Interviewer: What surface does the binder cover? The target is a DUF3617 family protein from Sphingomonas rhizophila, paired with a 91-residue minibinder.

Target sequence: MMILGAVLALGACGEAKKPEAPKPETPRTLPAGEYELTTEVTKLVSADQSTPATKLKQGDKATKRGCVDDKGVPDMALFVEAGDKCTVMDSFTRAGRLSIQYECQRAGRGKIYPNLDGNTTADGFKAMVNAASSFPGDGDYQLRMDIVGKRVGNCPAAGAANG

Starting binder: GFLLRYARDEDSAEEAFREFNHYFQRALFEADNPREKLEALEIVKRDFDRLEPLFSHFDDRELRRAFRNFEEQWAEQYRFYRDRYERRLAQ

Here is the predicted structure of the unmutated complex.
Amino acid sequence: MMILGAVLALGACGEAKKPEAPKPETPRTLPAGEYELTTEVTKLVSADQSTPATKLKQGDKATKRGCVDDKGVPDMALFVEAGDKCTVMDSFTRAGRLSIQYECQRAGRGKIYPNLDGNTTADGFKAMVNAASSFPGDGDYQLRMDIVGKRVGNCPAAGAANG
Amino acid sequence: GFLLRYARDEDSAEEAFREFNHYFQRALFEADNPREKLEALEIVKRDFDRLEPLFSHFDDRELRRAFRNFEEQWAEQYRFYRDRYERRLAQ
């Protein structure tokens, strides 16, 4: 159990579980721009034995367009629910890694805490979102989602002048 | 339990916290009912309390904010599952 103490000699401690090491040729930070996001809900369970207060179902797949800002941070509302108001609580987006904690408010329900953890790739990023809600009423749930994002251009929110 | 890593610099400390955060999320998702979620949260908090002092001497504003955010989320989720557990016992 004490991995640190016993493994000093030969170093064959089986750290093969660290597959997230960024590839040398990938961007160190996620470039701003418009991304095509492919998502899959891999886990969705009630946290209060009621019907989850979401239209998502386990196994749902979707493709959406969304923006990554100048700080390399995706808009989480695109992954959880349209209409949620999300803020970034903290982020560590360097060395090819994405680790972002959001707090979202769902009107009339309560808070959701999505955590995005992933890595940049040559043309975008690959990540997992784990989200837990804290709804005082019913409909509380836990969600896991896999996400692949591919950069497709500049964000059209700037008026899409290139059109 | 979480395998503690002693950080040597700010980059190592942020990486250790990211690994801790993944451990937290996994522990919570793998617990199947309110009692198991409370037990998982208690273990996670003990590990955090052992982790946090190892990083307190770094002047890293984002890391300090992340620690505070963890504690706020943890407290909210602990209360949430405690309330669920107590309601189940009352029924």

Designer: It covers a face of strands and their adjoining loops. Binder helix 1 runs from target F92, R94 and R97 across to K43, Q142 and R144, while helix 3 passes over target M89, Y113, F135 and D140. All the structures and outcomes here are predicted by computation, and none is measured.

Interviewer: The starting design is the current lead. What does the replacement Y81W, in helix 3, do?

Designer: It is expected to hurt badly. Binder Y81 only grazes target A47 and Q142, yet with tryptophan the binder has no reliable placement. Such light contacts don't explain the loss, though the larger ring may lack room.

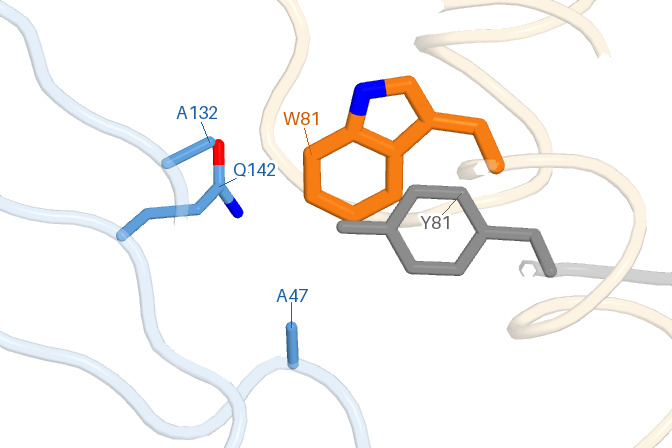
Y81W is shown near target A47, A132 and Q142, with the old side chain gray, the new one orange and target residues blue. These views use one predicted model apiece and draw its polar contacts as dashes; the text goes by what most predictions agree on, which may be fewer bonds.

Interviewer: And F80L, next door?

Designer: That too is expected to hurt greatly. Binder F80 rests against target F135 and D140, and the leucine variant yields no convincing complex. Leucine is still hydrophobic, so I infer that this loop prefers a flat ring.

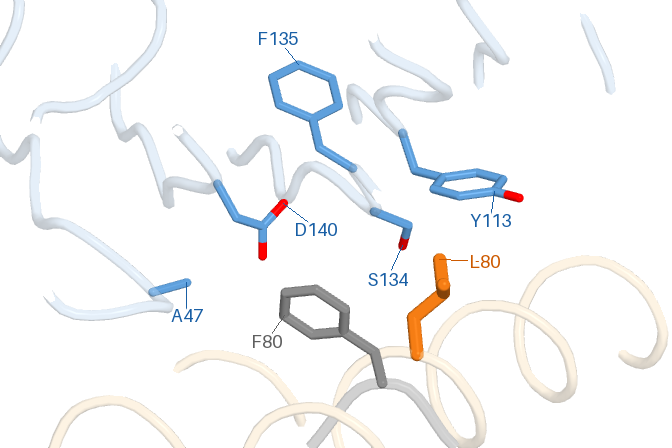
F80L is overlaid on the earlier design's pose beside target A47, Y113, S134, F135 and D140.

Interviewer: What about H22N in helix 1?

Designer: This replacement is expected to help, and it enters the current lead. Histidine lies against target M128, whereas asparagine meets target D117 and hydrogen-bonds to it. A compact amide probably suits that carboxylate. Elsewhere, the backbone of binder F29 gains a hydrogen bond to target Q142, while binder R84 loses its salt bridge to target D48 and settles against D140.

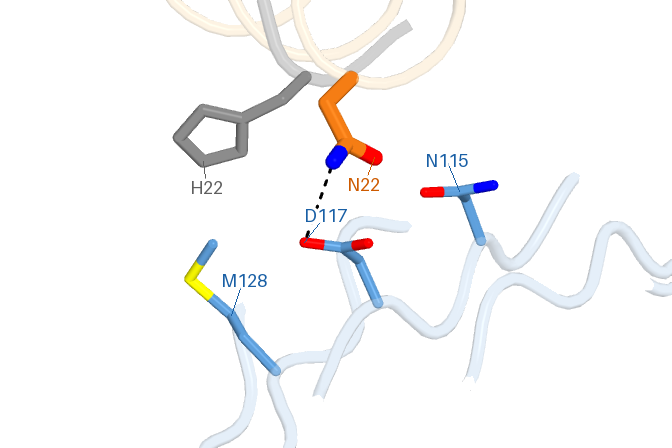
H22N appears with target N115, D117 and M128.

Interviewer: How does pairing E14D in helix 1 with Q77I in helix 3 fare?

Designer: The pair is expected to hurt severely, so neither stays. In the current lead, binder E14 touches target F92 and forms salt bridges with R94 and R97, while binder Q77 leans on target Y113. With both replaced, the docking is uncertain. Aspartate may fall short, or branched isoleucine may fit poorly, but this round cannot separate them.

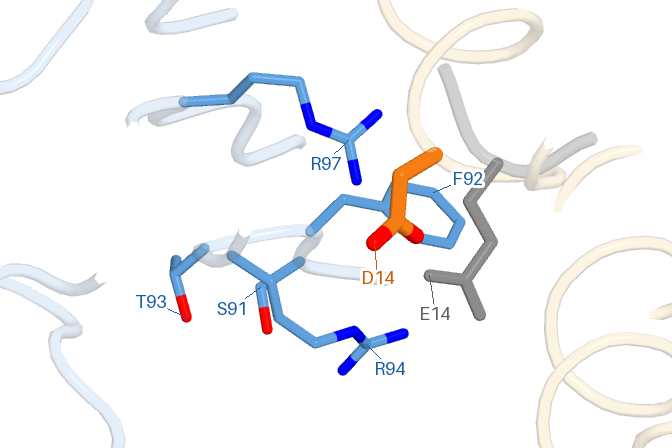
E14D is placed on the earlier design's pose near target F92, R94 and R97.

Interviewer: What happens with R84Y, toward the end of helix 3?

Designer: It is expected to hurt a great deal. Binder R84 pairs with target D140 and hydrogen-bonds to the backbone of target A47. Tyrosine gives no dependable pose, plausibly because it removes a positive charge facing acidic loops. Arginine stays.

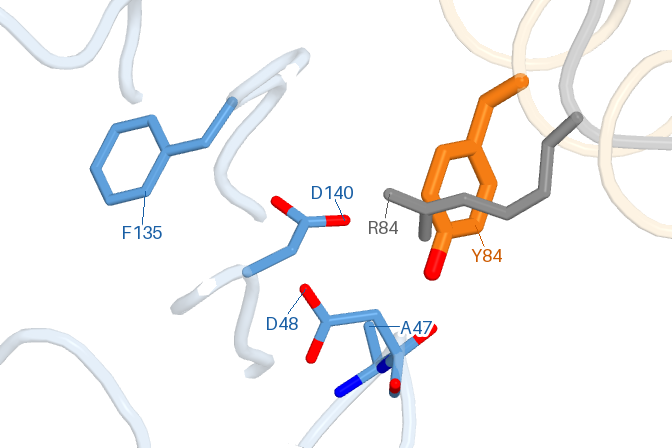
R84Y is superimposed on the earlier design's pose among target A47, D48, F135 and D140.

Interviewer: And F80H, a turn earlier in that helix?

Designer: That is expected to help greatly, and it joins H22N in the current lead. Like phenylalanine, histidine sits against target S134 and F135, but it turns a simple contact with D140 into a hydrogen bond. Taken with the leucine result, this suggests the site favors a flat ring, especially one with a polar edge to offer the carboxylate. Binder E76 also gains contact with target Y113.

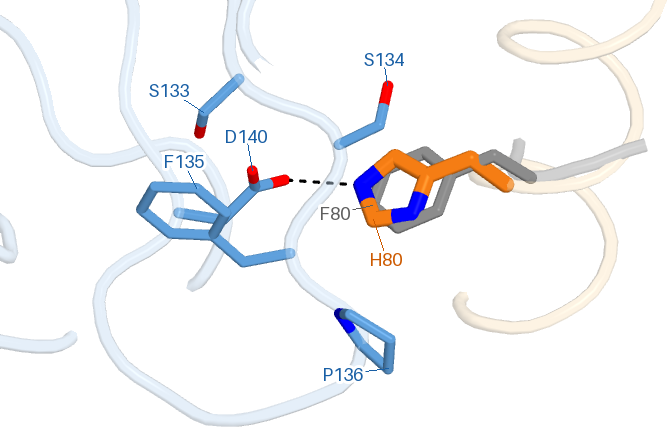
F80H is drawn with target S133, S134, F135, P136 and D140.

Interviewer: What comes of N21Y in helix 1 together with Q77M in helix 3?

Designer: They are expected to make little difference, and neither is carried forward. Binder N21 only brushes target Q101 and N115, where tyrosine makes fuller contact. Methionine lies on target Y113 as glutamine does, while binder E76 loses its contact there. Both replacements may be neutral, or their effects may cancel.

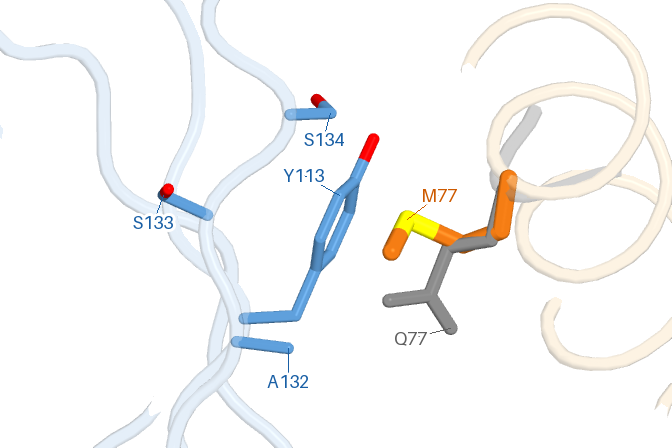
Q77M is seen beside target Y113, A132, S133 and S134.

Interviewer: How about D11I, early in helix 1?

Designer: It is expected to hurt sharply, so aspartate stays. Binder D11 holds target R97 through a salt bridge and a backbone hydrogen bond. With isoleucine, no trustworthy arrangement emerges. The likely reason is that a hydrocarbon side chain cannot complement this arginine-rich edge of the target.

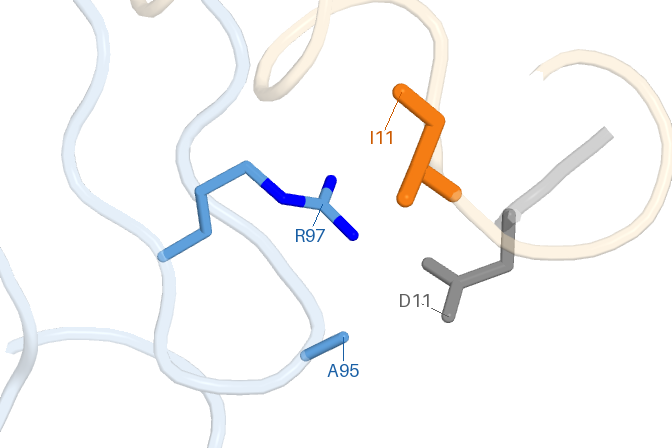
D11I is laid over the earlier design's pose near target A95 and R97.

Interviewer: And F29H, at the other end of that helix?

Designer: This one is expected to hurt, and it is dropped. Phenylalanine spreads across target K43, Q142, L143 and R144. Histidine keeps the K43 contact and hydrogen-bonds to Q142 through both backbone and side chain, but gives up the remaining packing. Nonpolar coverage seems to matter more here. Even lysine and arginine have long carbon stems that a hydrophobic group can rest on.

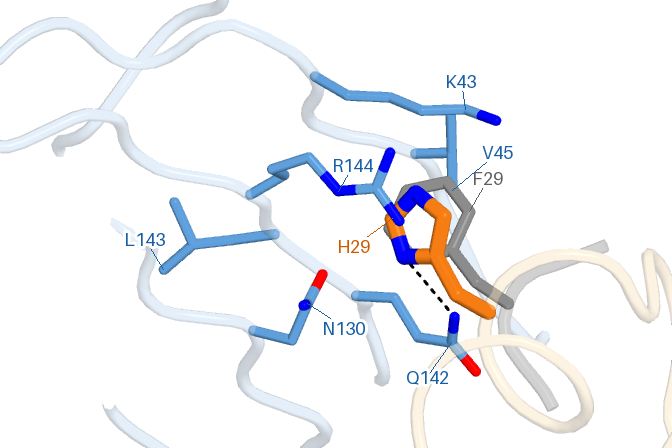
F29H is shown among target K43, V45, N130, Q142, L143 and R144.

Interviewer: What does R65A do in helix 3?

Designer: It is expected to hurt heavily, and the current lead stands. Binder R65 hydrogen-bonds to the backbone of target M89, which an alanine side chain cannot do, and the variant's position on the target is unresolved. That bond alone doesn't readily explain so large an effect.

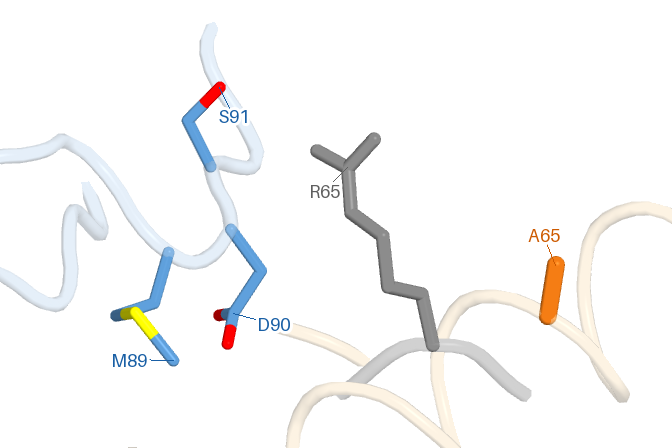
R65A is set on the earlier design's pose beside target M89, D90 and S91.

Interviewer: What about E15D in helix 1?

Designer: No real change is expected, so glutamate remains. Either acid forms a salt bridge with target R97, which suggests that this position tolerates a shorter reach when the charge is kept.

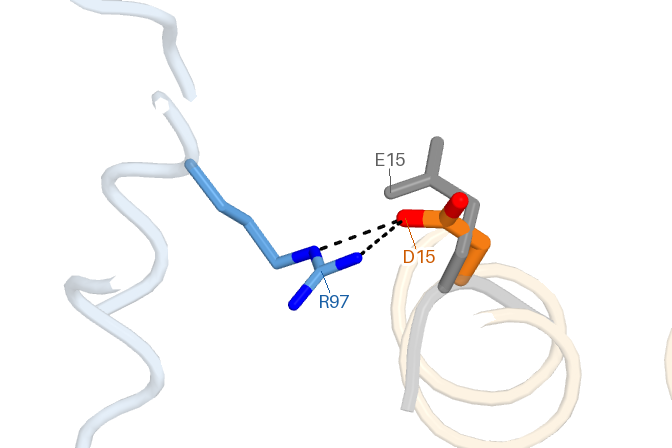
E15D is pictured with target R97.

Interviewer: And Q77D in helix 3?

Designer: That is expected to hurt substantially, and it is discarded. Glutamine lies against target Y113, whereas aspartate hardly reaches it. Farther away, binder D11 and E14 lose their salt bridges to target R97. Length may matter, since methionine keeps the ring contact and the round containing the shorter isoleucine fares poorly, though both come with other replacements. The added charge could also contribute.

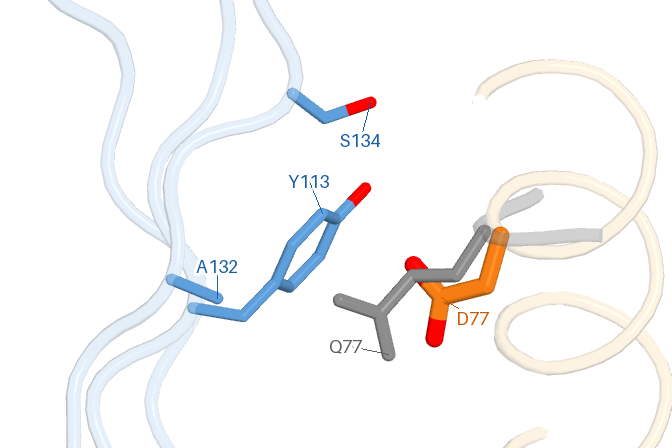
Q77D appears alongside target Y113, A132 and S134.

Interviewer: How does R84Y fare now that the current lead carries H80?

Designer: Again it is expected to hurt badly. Here arginine forms salt bridges with target D48 and D140 and hydrogen-bonds to the backbones of F135 and G137. Tyrosine touches target S134 and hydrogen-bonds to D140 and the F135 backbone, but supplies no charge pairing. The binder also shifts, rearranging the contacts of helix 1. Both rounds suggest that these loops favor a positive charge, and R84 stays.

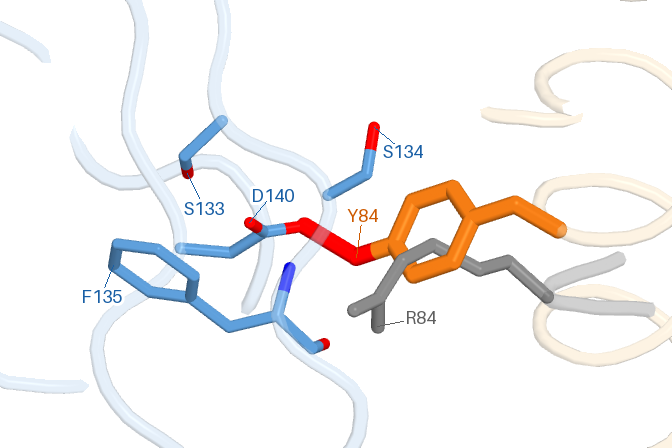
R84Y is shown with the old binder laid onto the new pose, near target S133, S134, F135 and D140.

Interviewer: What about Q73Y, midway along helix 3?

Designer: It is expected to hurt severely and is not kept. Binder Q73 rests on target Y113, and with tyrosine the prediction settles on no clear complex. A rigid ring may crowd a spot that flexible glutamine fits, but the contacts don't establish that.

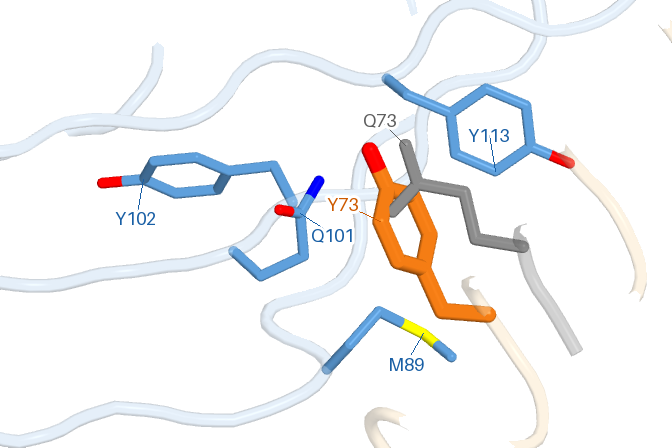
Q73Y is overlaid on the earlier design's pose with target M89, Q101, Y102 and Y113.

Interviewer: What happens with D11E and F29V together in helix 1?

Designer: Together they are expected to help, and both enter the current lead. Binder position 11 stays acidic but trades its salt bridge with target R97 for packing against R94. Valine keeps phenylalanine's contacts with target Q142 and R144, exchanges packing on K43 and L143 for N130 and A131, and hydrogen-bonds to K43 through its backbone. That fits a nonpolar preference at position 29. Binder N21 and Q25 also gain hydrogen bonds to target Q101, although binder E14, E15 and R18 lose salt bridges. Neither replacement can be credited alone.

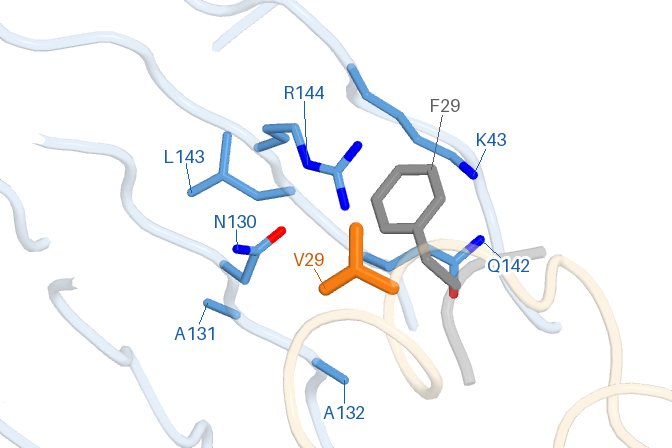
F29V is drawn among target K43, N130, A131, Q142, L143 and R144.

Interviewer: And E30D, also in helix 1?

Designer: It is expected to leave things about level, so E30 stays. Both acids pair with target R144. The backbone of binder D32 gains a hydrogen bond to target Q142, without evident benefit.

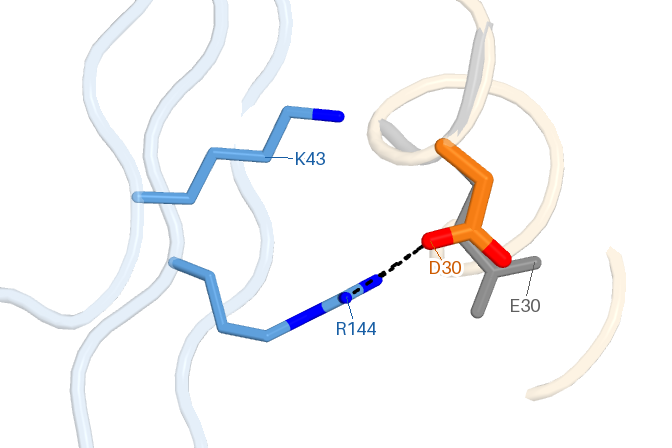
E30D is shown beside target K43 and R144.

Interviewer: Which design comes out best overall?

Designer: The one carrying D11E, H22N, F29V and F80H, which is predicted to be far better than the start.

Its sequence: GFLLRYARDEESAEEAFREFNNYFQRALVEADNPREKLEALEIVKRDFDRLEPLFSHFDDRELRRAFRNFEEQWAEQYRHYRDRYERRLAQ

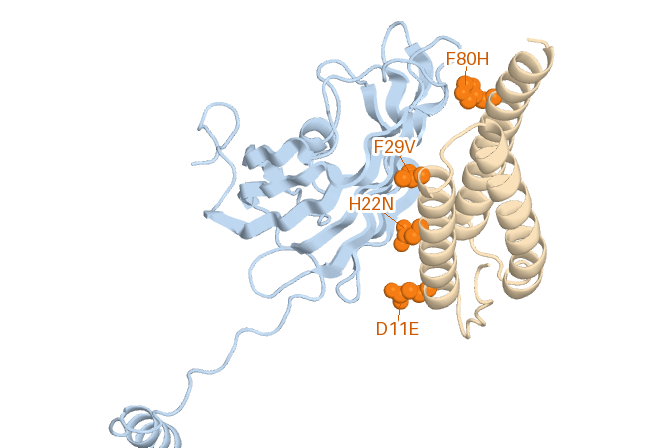
The whole final complex shows the target in pale blue and the binder in pale orange, with side chains that differ from the start as orange spheres.

Interviewer: What does this target want from a binder?

Designer: On helix 3, the predictions favor a hydrogen-bonding ring at position 80, against target F135 and D140, and arginine at 84, between target D48 and D140. They favor long, flexible, neutral side chains at 73 and 77 over target Y113, and keeping binder R65 and Y81, for less clear reasons.

On helix 1, they favor a small amide at 22, facing target D117, and apparently a nonpolar side chain at 29, against target Q142 and R144. An acid at 11 seems to suit the edge bearing target R94 and R97, while either acid serves at 15 and 30.

They argue against leucine at 80, tyrosine at 73 or 84, tryptophan at 81, aspartate at 77, alanine at 65, isoleucine at 11, histidine at 29, and E14D combined with Q77I. Location matters as much as chemistry: replacing phenylalanine with histidine is expected to help where it keeps the packing and adds a hydrogen bond, and to hurt where hydrogen bonding comes at the cost of packing.